The starting design is a 64-residue minibinder that lays its helices against an Arm DNA-binding domain-containing protein from Prevotella pallens.

Target: MNIKRNIIFTLESRKKDGVLIVENVPIRMRVNFASKRIEFTTGYRIDAAKWDADKQRVKNGCSNKLKQPASEINASLLGYYTEVQEIFKKFEVEEIMPTPEQIKEAFNALHKPIEEVKPRKSTPNVFYKAFDEFVRDCRRHQSKCHE

Starting design: SVEAMVDRLARELSKKELRYIYRSLIGFEIRFMREVRKYYKEEEDLNEFRRMFDESRRELAARL

This is the structural model for those sequences.
Amino acid sequence: MNIKRNIIFTLESRKKDGVLIVENVPIRMRVNFASKRIEFTTGYRIDAAKWDADKQRVKNGCSNKLKQPASEINASLLGYYTEVQEIFKKFEVEEIMPTPEQIKEAFNALHKPIEEVKPRKSTPNVFYKAFDEFVRDCRRHQSKCHE
Amino acid sequence: SVEAMVDRLARELSKKELRYIYRSLIGFEIRFMREVRKYYKEEEDLNEFRRMFDESRRELAARL
């Protein structure tokens, strides 16, 4: 199975009083597949003048308003790209056609901290303990008792 | 067993919760396998983890 997809990084286009905001602009990751679109925040911002839209990265030698250098930002973007590709490759190996929701939730689960796995005598016990924590975390995410 | 675990989850959780777990499972698997490789060097152990994830995915899908 081969799932056609396109993963790109763009600046979030926003306007204030009809004027395009070009300073401290959020970097977005966009995943297109099966005529559908998923957008993710990258958690990074950059001035538009410091962004190379053709290479989809921060220009060398630049930093953002938080003093984060291009090397840090670009490494994180590559990491996100790689992780999304791993998710799609896993679906291809399993011969499962994913929905946009599956991609989004798999990516979010990939970034959640997992409790440190401690060496144990039995492989199944390690699996079941980690799975129980994963289930508890998923239930907390489904909760509507906050904000 | 994995089947028993999934049967329990299907009894205890809503369909919405069960579906969310299913959708998140591949991401959790990737993260889990990255972590356990630090401690389990034998391919037999890693393959046992992979089989348990494959079984979990099948068992969850069957109930959704």

The binder's second helix runs through the middle of the interface, setting Ile21, Leu25 and Phe28 against an aromatic patch around target Phe131 and Phe134. The first and third helices flank it, covering target Tyr128 and Phe127. All structures and outcomes here are computed predictions, not measurements. Each mutant is made from the running best and compared with it, and every replacement is in the binder.

What does Ser24Asn + Ile26Met do? No real change in binding is expected, so the starting design stays. Asn24 rests on target Phe134 as serine did, while Met26 gives up isoleucine's contacts with target Lys90 and Phe91, apparently at little net cost.

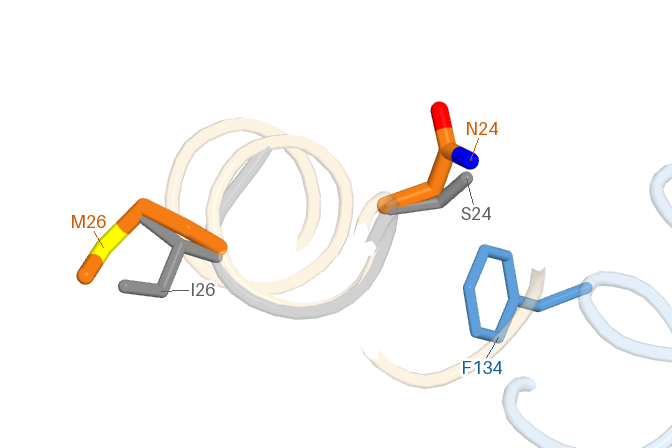
Ser24Asn + Ile26Met near target Phe134, with old side chains gray, new ones orange and target residues blue. Here and below, any dashes link polar atoms that lie close in one sampled model; the text counts only contacts that most of the models share.

How does Leu13Trp + Tyr20Asp + Glu48Val + Leu60Val fare? It is expected to hurt, and no reliable pose emerges. Tyr20 lay against target Glu105, Cys138, His141 and Gln142. Aspartate there would remove a broad ring and bring negative charge near Glu105, one possible cause among several.

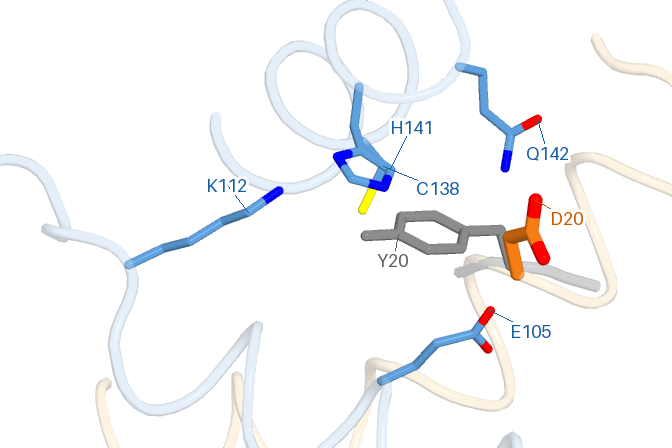
Tyr20Asp with target Glu105, Lys112, Cys138, His141 and Gln142.

What about Arg23Phe + Arg34His? The pair is expected to help and becomes the running best. Position 23 trades a salt bridge with target Glu105 for packing against Phe91, keeping contact with Gln102. His34 loses arginine's bridges to target Glu83 and Glu86. Burying an aromatic ring may outweigh those ion pairs, though neither replacement is tested alone.

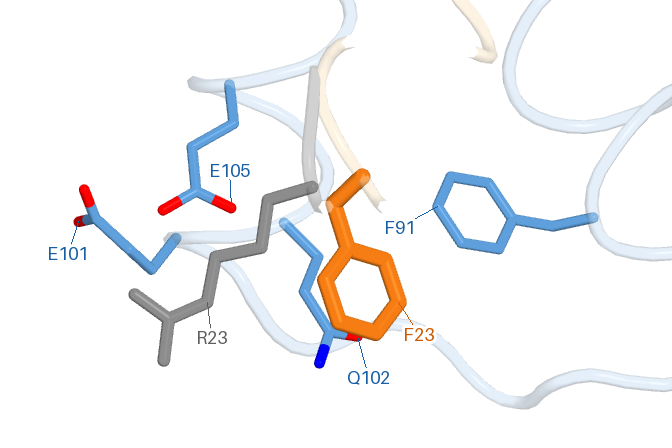
Arg23Phe with target Phe91, Glu101, Gln102 and Glu105.

Where does Phe23Lys + Gly27Asp + Glu35Ile + Ser56Leu lead? It is expected to hurt badly, leaving the binder's placement uncertain. Lysine removes the ring from target Phe91. Gly27 sat just off target Ala106, Ala109 and Leu110, a nonpolar spot that probably has little room for aspartate.

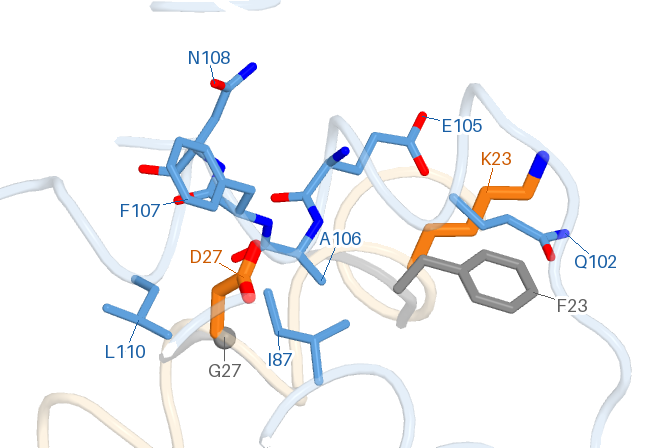
Phe23Lys + Gly27Asp with target residues including Gln102, Ala106 and Leu110.

What happens with Phe23Arg + Ile26Phe + Glu35Thr? These are expected to hurt. Arg23 and Thr35 find no lasting partner. Phe26 touches target Lys90 and Glu94 but leaves Phe91 and Ala106, suggesting that the larger ring fits isoleucine's niche poorly.

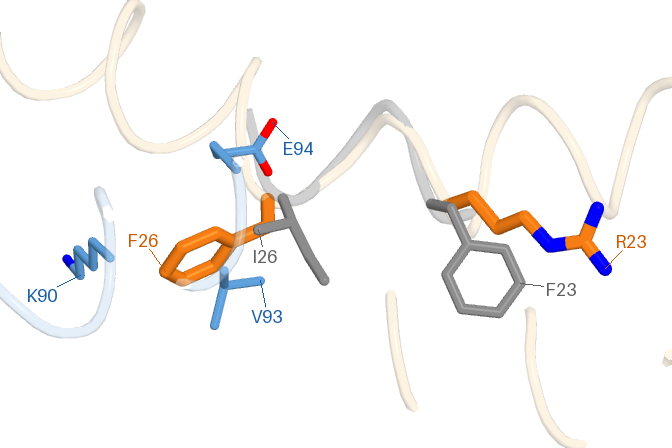
Ile26Phe + Phe23Arg with target Lys90, Val93 and Glu94.

And Glu35Ile + Arg37Lys + Glu42Lys + Ser56Thr? This mutant is expected to help greatly and takes over as the running best. Thr56 keeps serine's place on target Phe131 and adds a methyl group. Ile35 only grazes target Val117, and neither lysine holds a contact. Binder Leu9 and Ile26 newly reach target Phe131 and Ile87, so snugger packing may contribute.

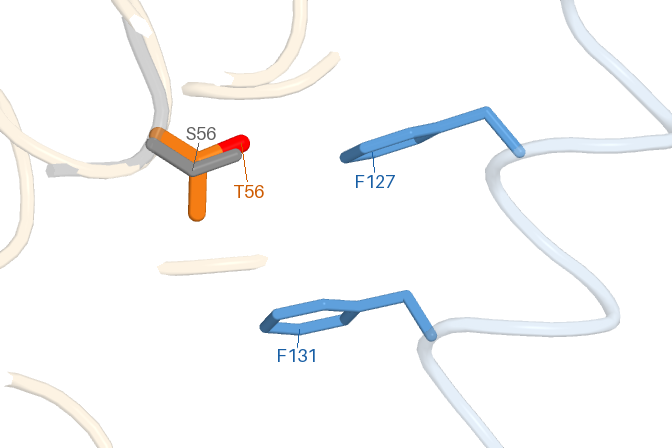
Ser56Thr with target Phe127 and Phe131.

What follows from Leu13Glu + Leu25Arg + Tyr40Arg? It is expected to hurt severely, and the model cannot settle on a pose. Leu25 lay on target Phe131 and Phe134, where burying a charge would likely be costly. Tyr40's ring, which rested on target Thr123, is also gone.

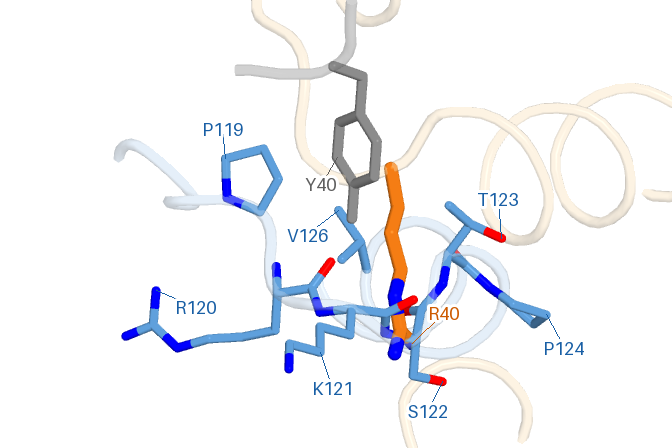
Tyr40Arg with target Pro119 through Pro124 and Val126.

How about Lys16Gln + Phe53Met? They are expected to hurt considerably. Gln16 loses only a glancing touch on target Gln142 and His146, and Met53 still meets target Phe127. Binder His34 also loses a hydrogen bond to target Glu86. A ring may suit Phe127 better than a flexible chain, but the contacts hardly explain so large a drop.

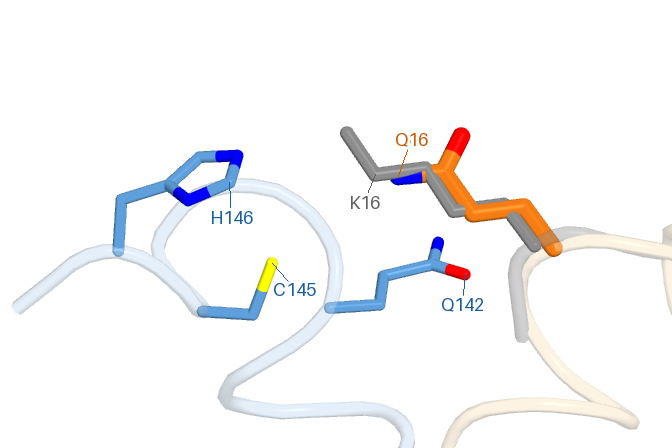
Lys16Gln with target Gln142, Cys145 and His146.

What comes of Ser24Thr + Phe53Tyr + Thr56Gln? The combination is expected to hurt sharply and yields no trustworthy pose. These positions faced target Phe134, Phe127 and Phe131, respectively. Each replacement adds bulk, and those at 53 and 56 add polarity, which may disturb a close aromatic fit.

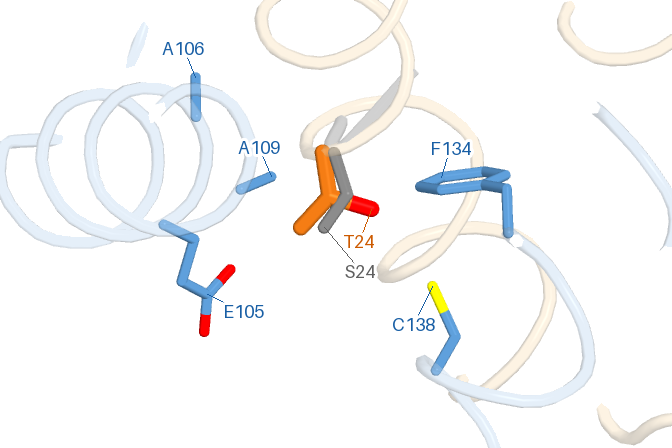
Ser24Thr with target Glu105, Ala106, Ala109, Phe134 and Cys138.

How does Glu3Lys + Val36Ala + Tyr39Glu compare? It is expected to help substantially, making it the running best. Position 39 shifts from target Pro119 to Val117 and Lys118, and binder Tyr40 gains packing and a backbone hydrogen bond with Lys118. Ala36 brushes Val117, while Lys3 stays clear. Smaller side chains may let this target loop nestle closer, and glutamate may complement its lysine.

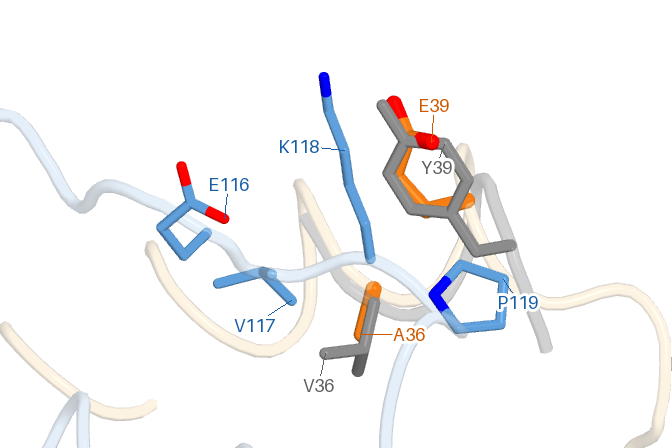
Tyr39Glu + Val36Ala with target Glu116, Val117, Lys118 and Pro119.

What is the effect of Phe23Arg + Ser24Gln? This pair is expected to hurt heavily, with no dependable pose. Arginine displaces the ring that met target Phe91, and glutamine may crowd target Phe134, where serine fitted.

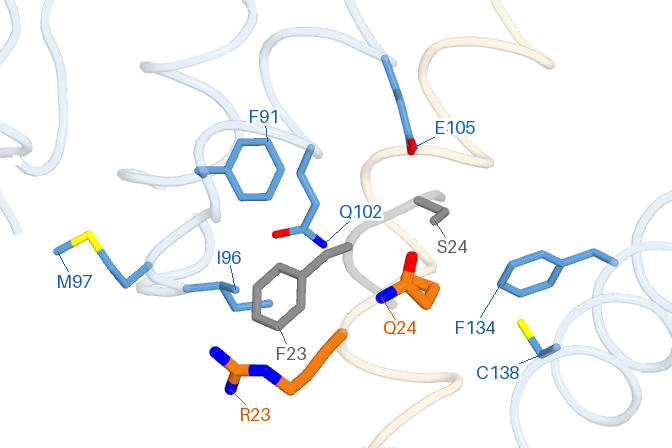
Phe23Arg + Ser24Gln with target residues including Phe91, Gln102 and Phe134.

And with Phe23Arg + Ser24Asn + Gly27Ser? These are also expected to hurt badly, and the pose is again unresolved. Asn24 was tolerated earlier, so suspicion falls more on losing Phe23 or on filling the gap between Gly27 and target Ala106, Ala109 and Leu110.

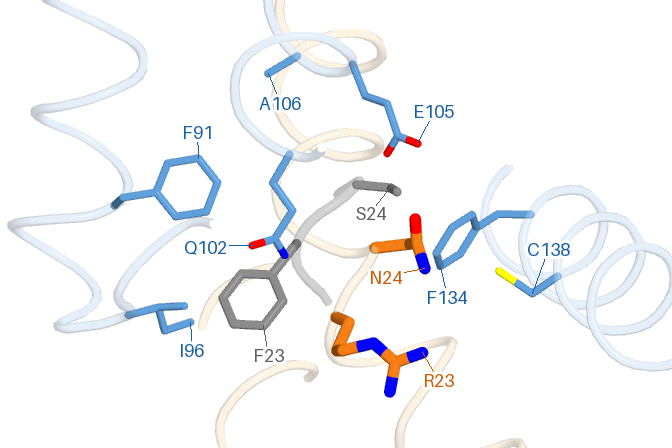
Phe23Arg + Ser24Asn with target residues including Phe91, Ala106 and Phe134.

What does Tyr40Ser + Phe49Tyr bring? It is expected to hurt greatly. Ser40 loses tyrosine's whole hold on target Val117, Lys118 and Pro119, including the hydrogen bond. Tyr49 retains contact with target Thr123, Val126 and Phe127, making position 40 the likelier cause, although a buried hydroxyl at 49 could also be costly.

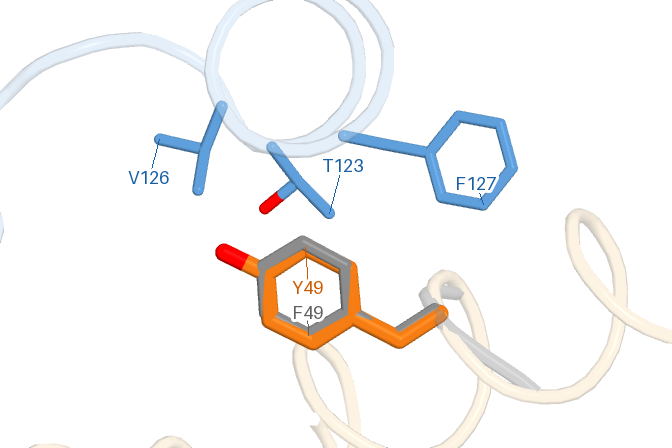
Phe49Tyr with target Thr123, Val126 and Phe127.

How does His34Arg + Glu39Val turn out? It is expected to hurt a great deal, even though Arg34 restores salt bridges with target Glu83 and Glu86. Val39 touches target Pro119 instead of Val117 and Lys118, and binder Tyr40 stops packing against Lys118. The fit along this loop seems to matter more than the regained ion pairs.

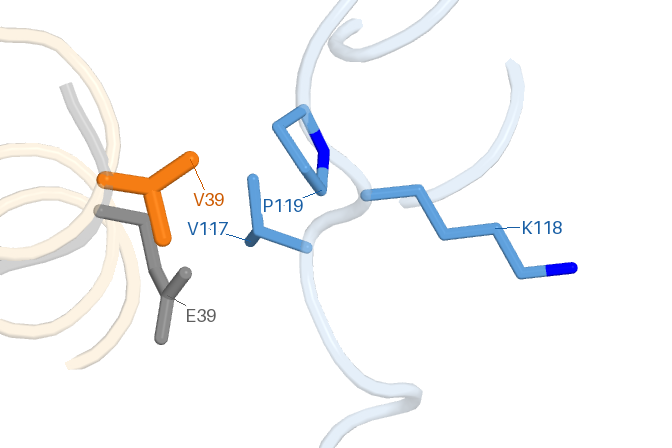
Glu39Val with target Val117, Lys118 and Pro119.

What about Phe28Ile + Ile35Met + Glu48Tyr? Together they are expected to hurt severely. Ile28 keeps target Phe134 and picks up Ala109, but loses Ile114, Ala130 and Phe131, probably because it cannot span the space the ring filled. Met35 leaves target Val117, and Tyr48 exchanges a hydrogen bond with target Thr123 for simple packing.

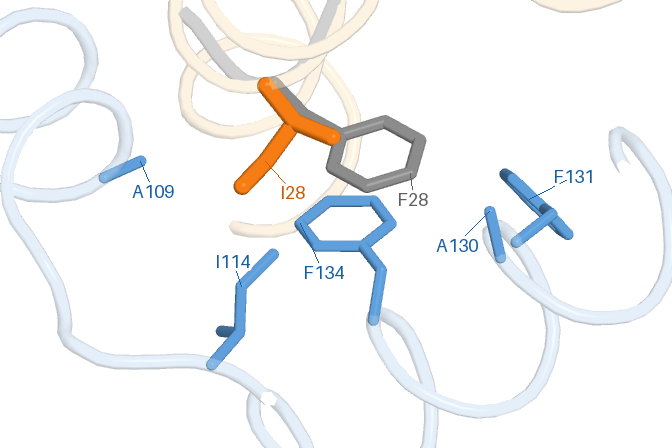
Phe28Ile with target Ala109, Ile114, Ala130, Phe131 and Phe134.

Where does Phe23Gln + Glu29Thr + Glu39Met land? This mutant is expected to hurt considerably. Gln23 touches target Ile96 instead of Phe91 and Gln102, Thr29 forfeits the salt bridge with target Lys90, and Met39 swaps target Lys118 for Pro119. Any of these losses could contribute.

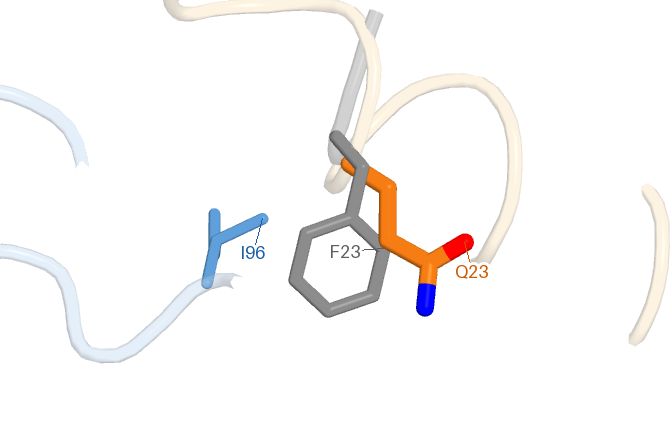
Phe23Gln with target Ile96.

What does Leu13Phe + Leu25Val do? It is expected to make little difference and is not kept. Phe13 adds target Val135 to its contact with Arg139. Val25 still reaches target Phe131 and Phe134, suggesting that a smaller nonpolar side chain can serve there.

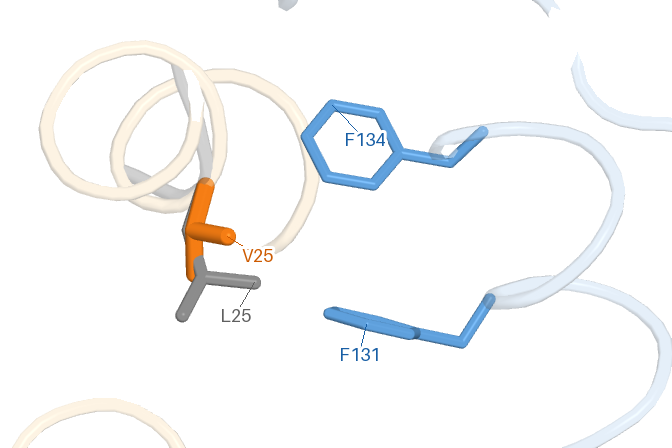
Leu25Val with target Phe131 and Phe134.

The best design overall carries Glu3Lys + Arg23Phe + Arg34His + Glu35Ile + Val36Ala + Arg37Lys + Tyr39Glu + Glu42Lys + Ser56Thr. It is predicted to bind far better than the start, with a confidently modelled interface.

Final design: SVKAMVDRLARELSKKELRYIYFSLIGFEIRFMHIAKKEYKKEEDLNEFRRMFDETRRELAARL

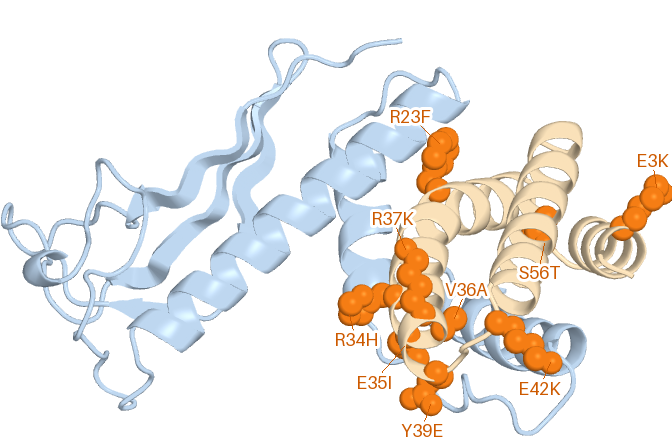
The final complex, with the target pale blue, the binder pale orange and side chains that differ from the start as orange spheres.

For this target, the predictions favor nonpolar cover over its Phe127, Phe131 and Phe134, supplied by binder Ile21, Leu25, Phe28, Phe49, Met52 and Phe53, with small residues at 24 and 56. They favor binder Phe23 against target Phe91, Tyr20 against His141, Ile26 against Ile87 and Ala106, and glycine at 27. The target's Val117 to Pro119 loop appears to suit binder Glu39 and Tyr40, while binder Glu29 pairs with target Lys90.

The predictions argue against charges at binder positions 25 and 27, polar side chains at 23, shrinking the rings at 20, 28 or 40, and giving up packing to gain exposed salt bridges. Because replacements always came in groups, each preference for a single position remains an inference.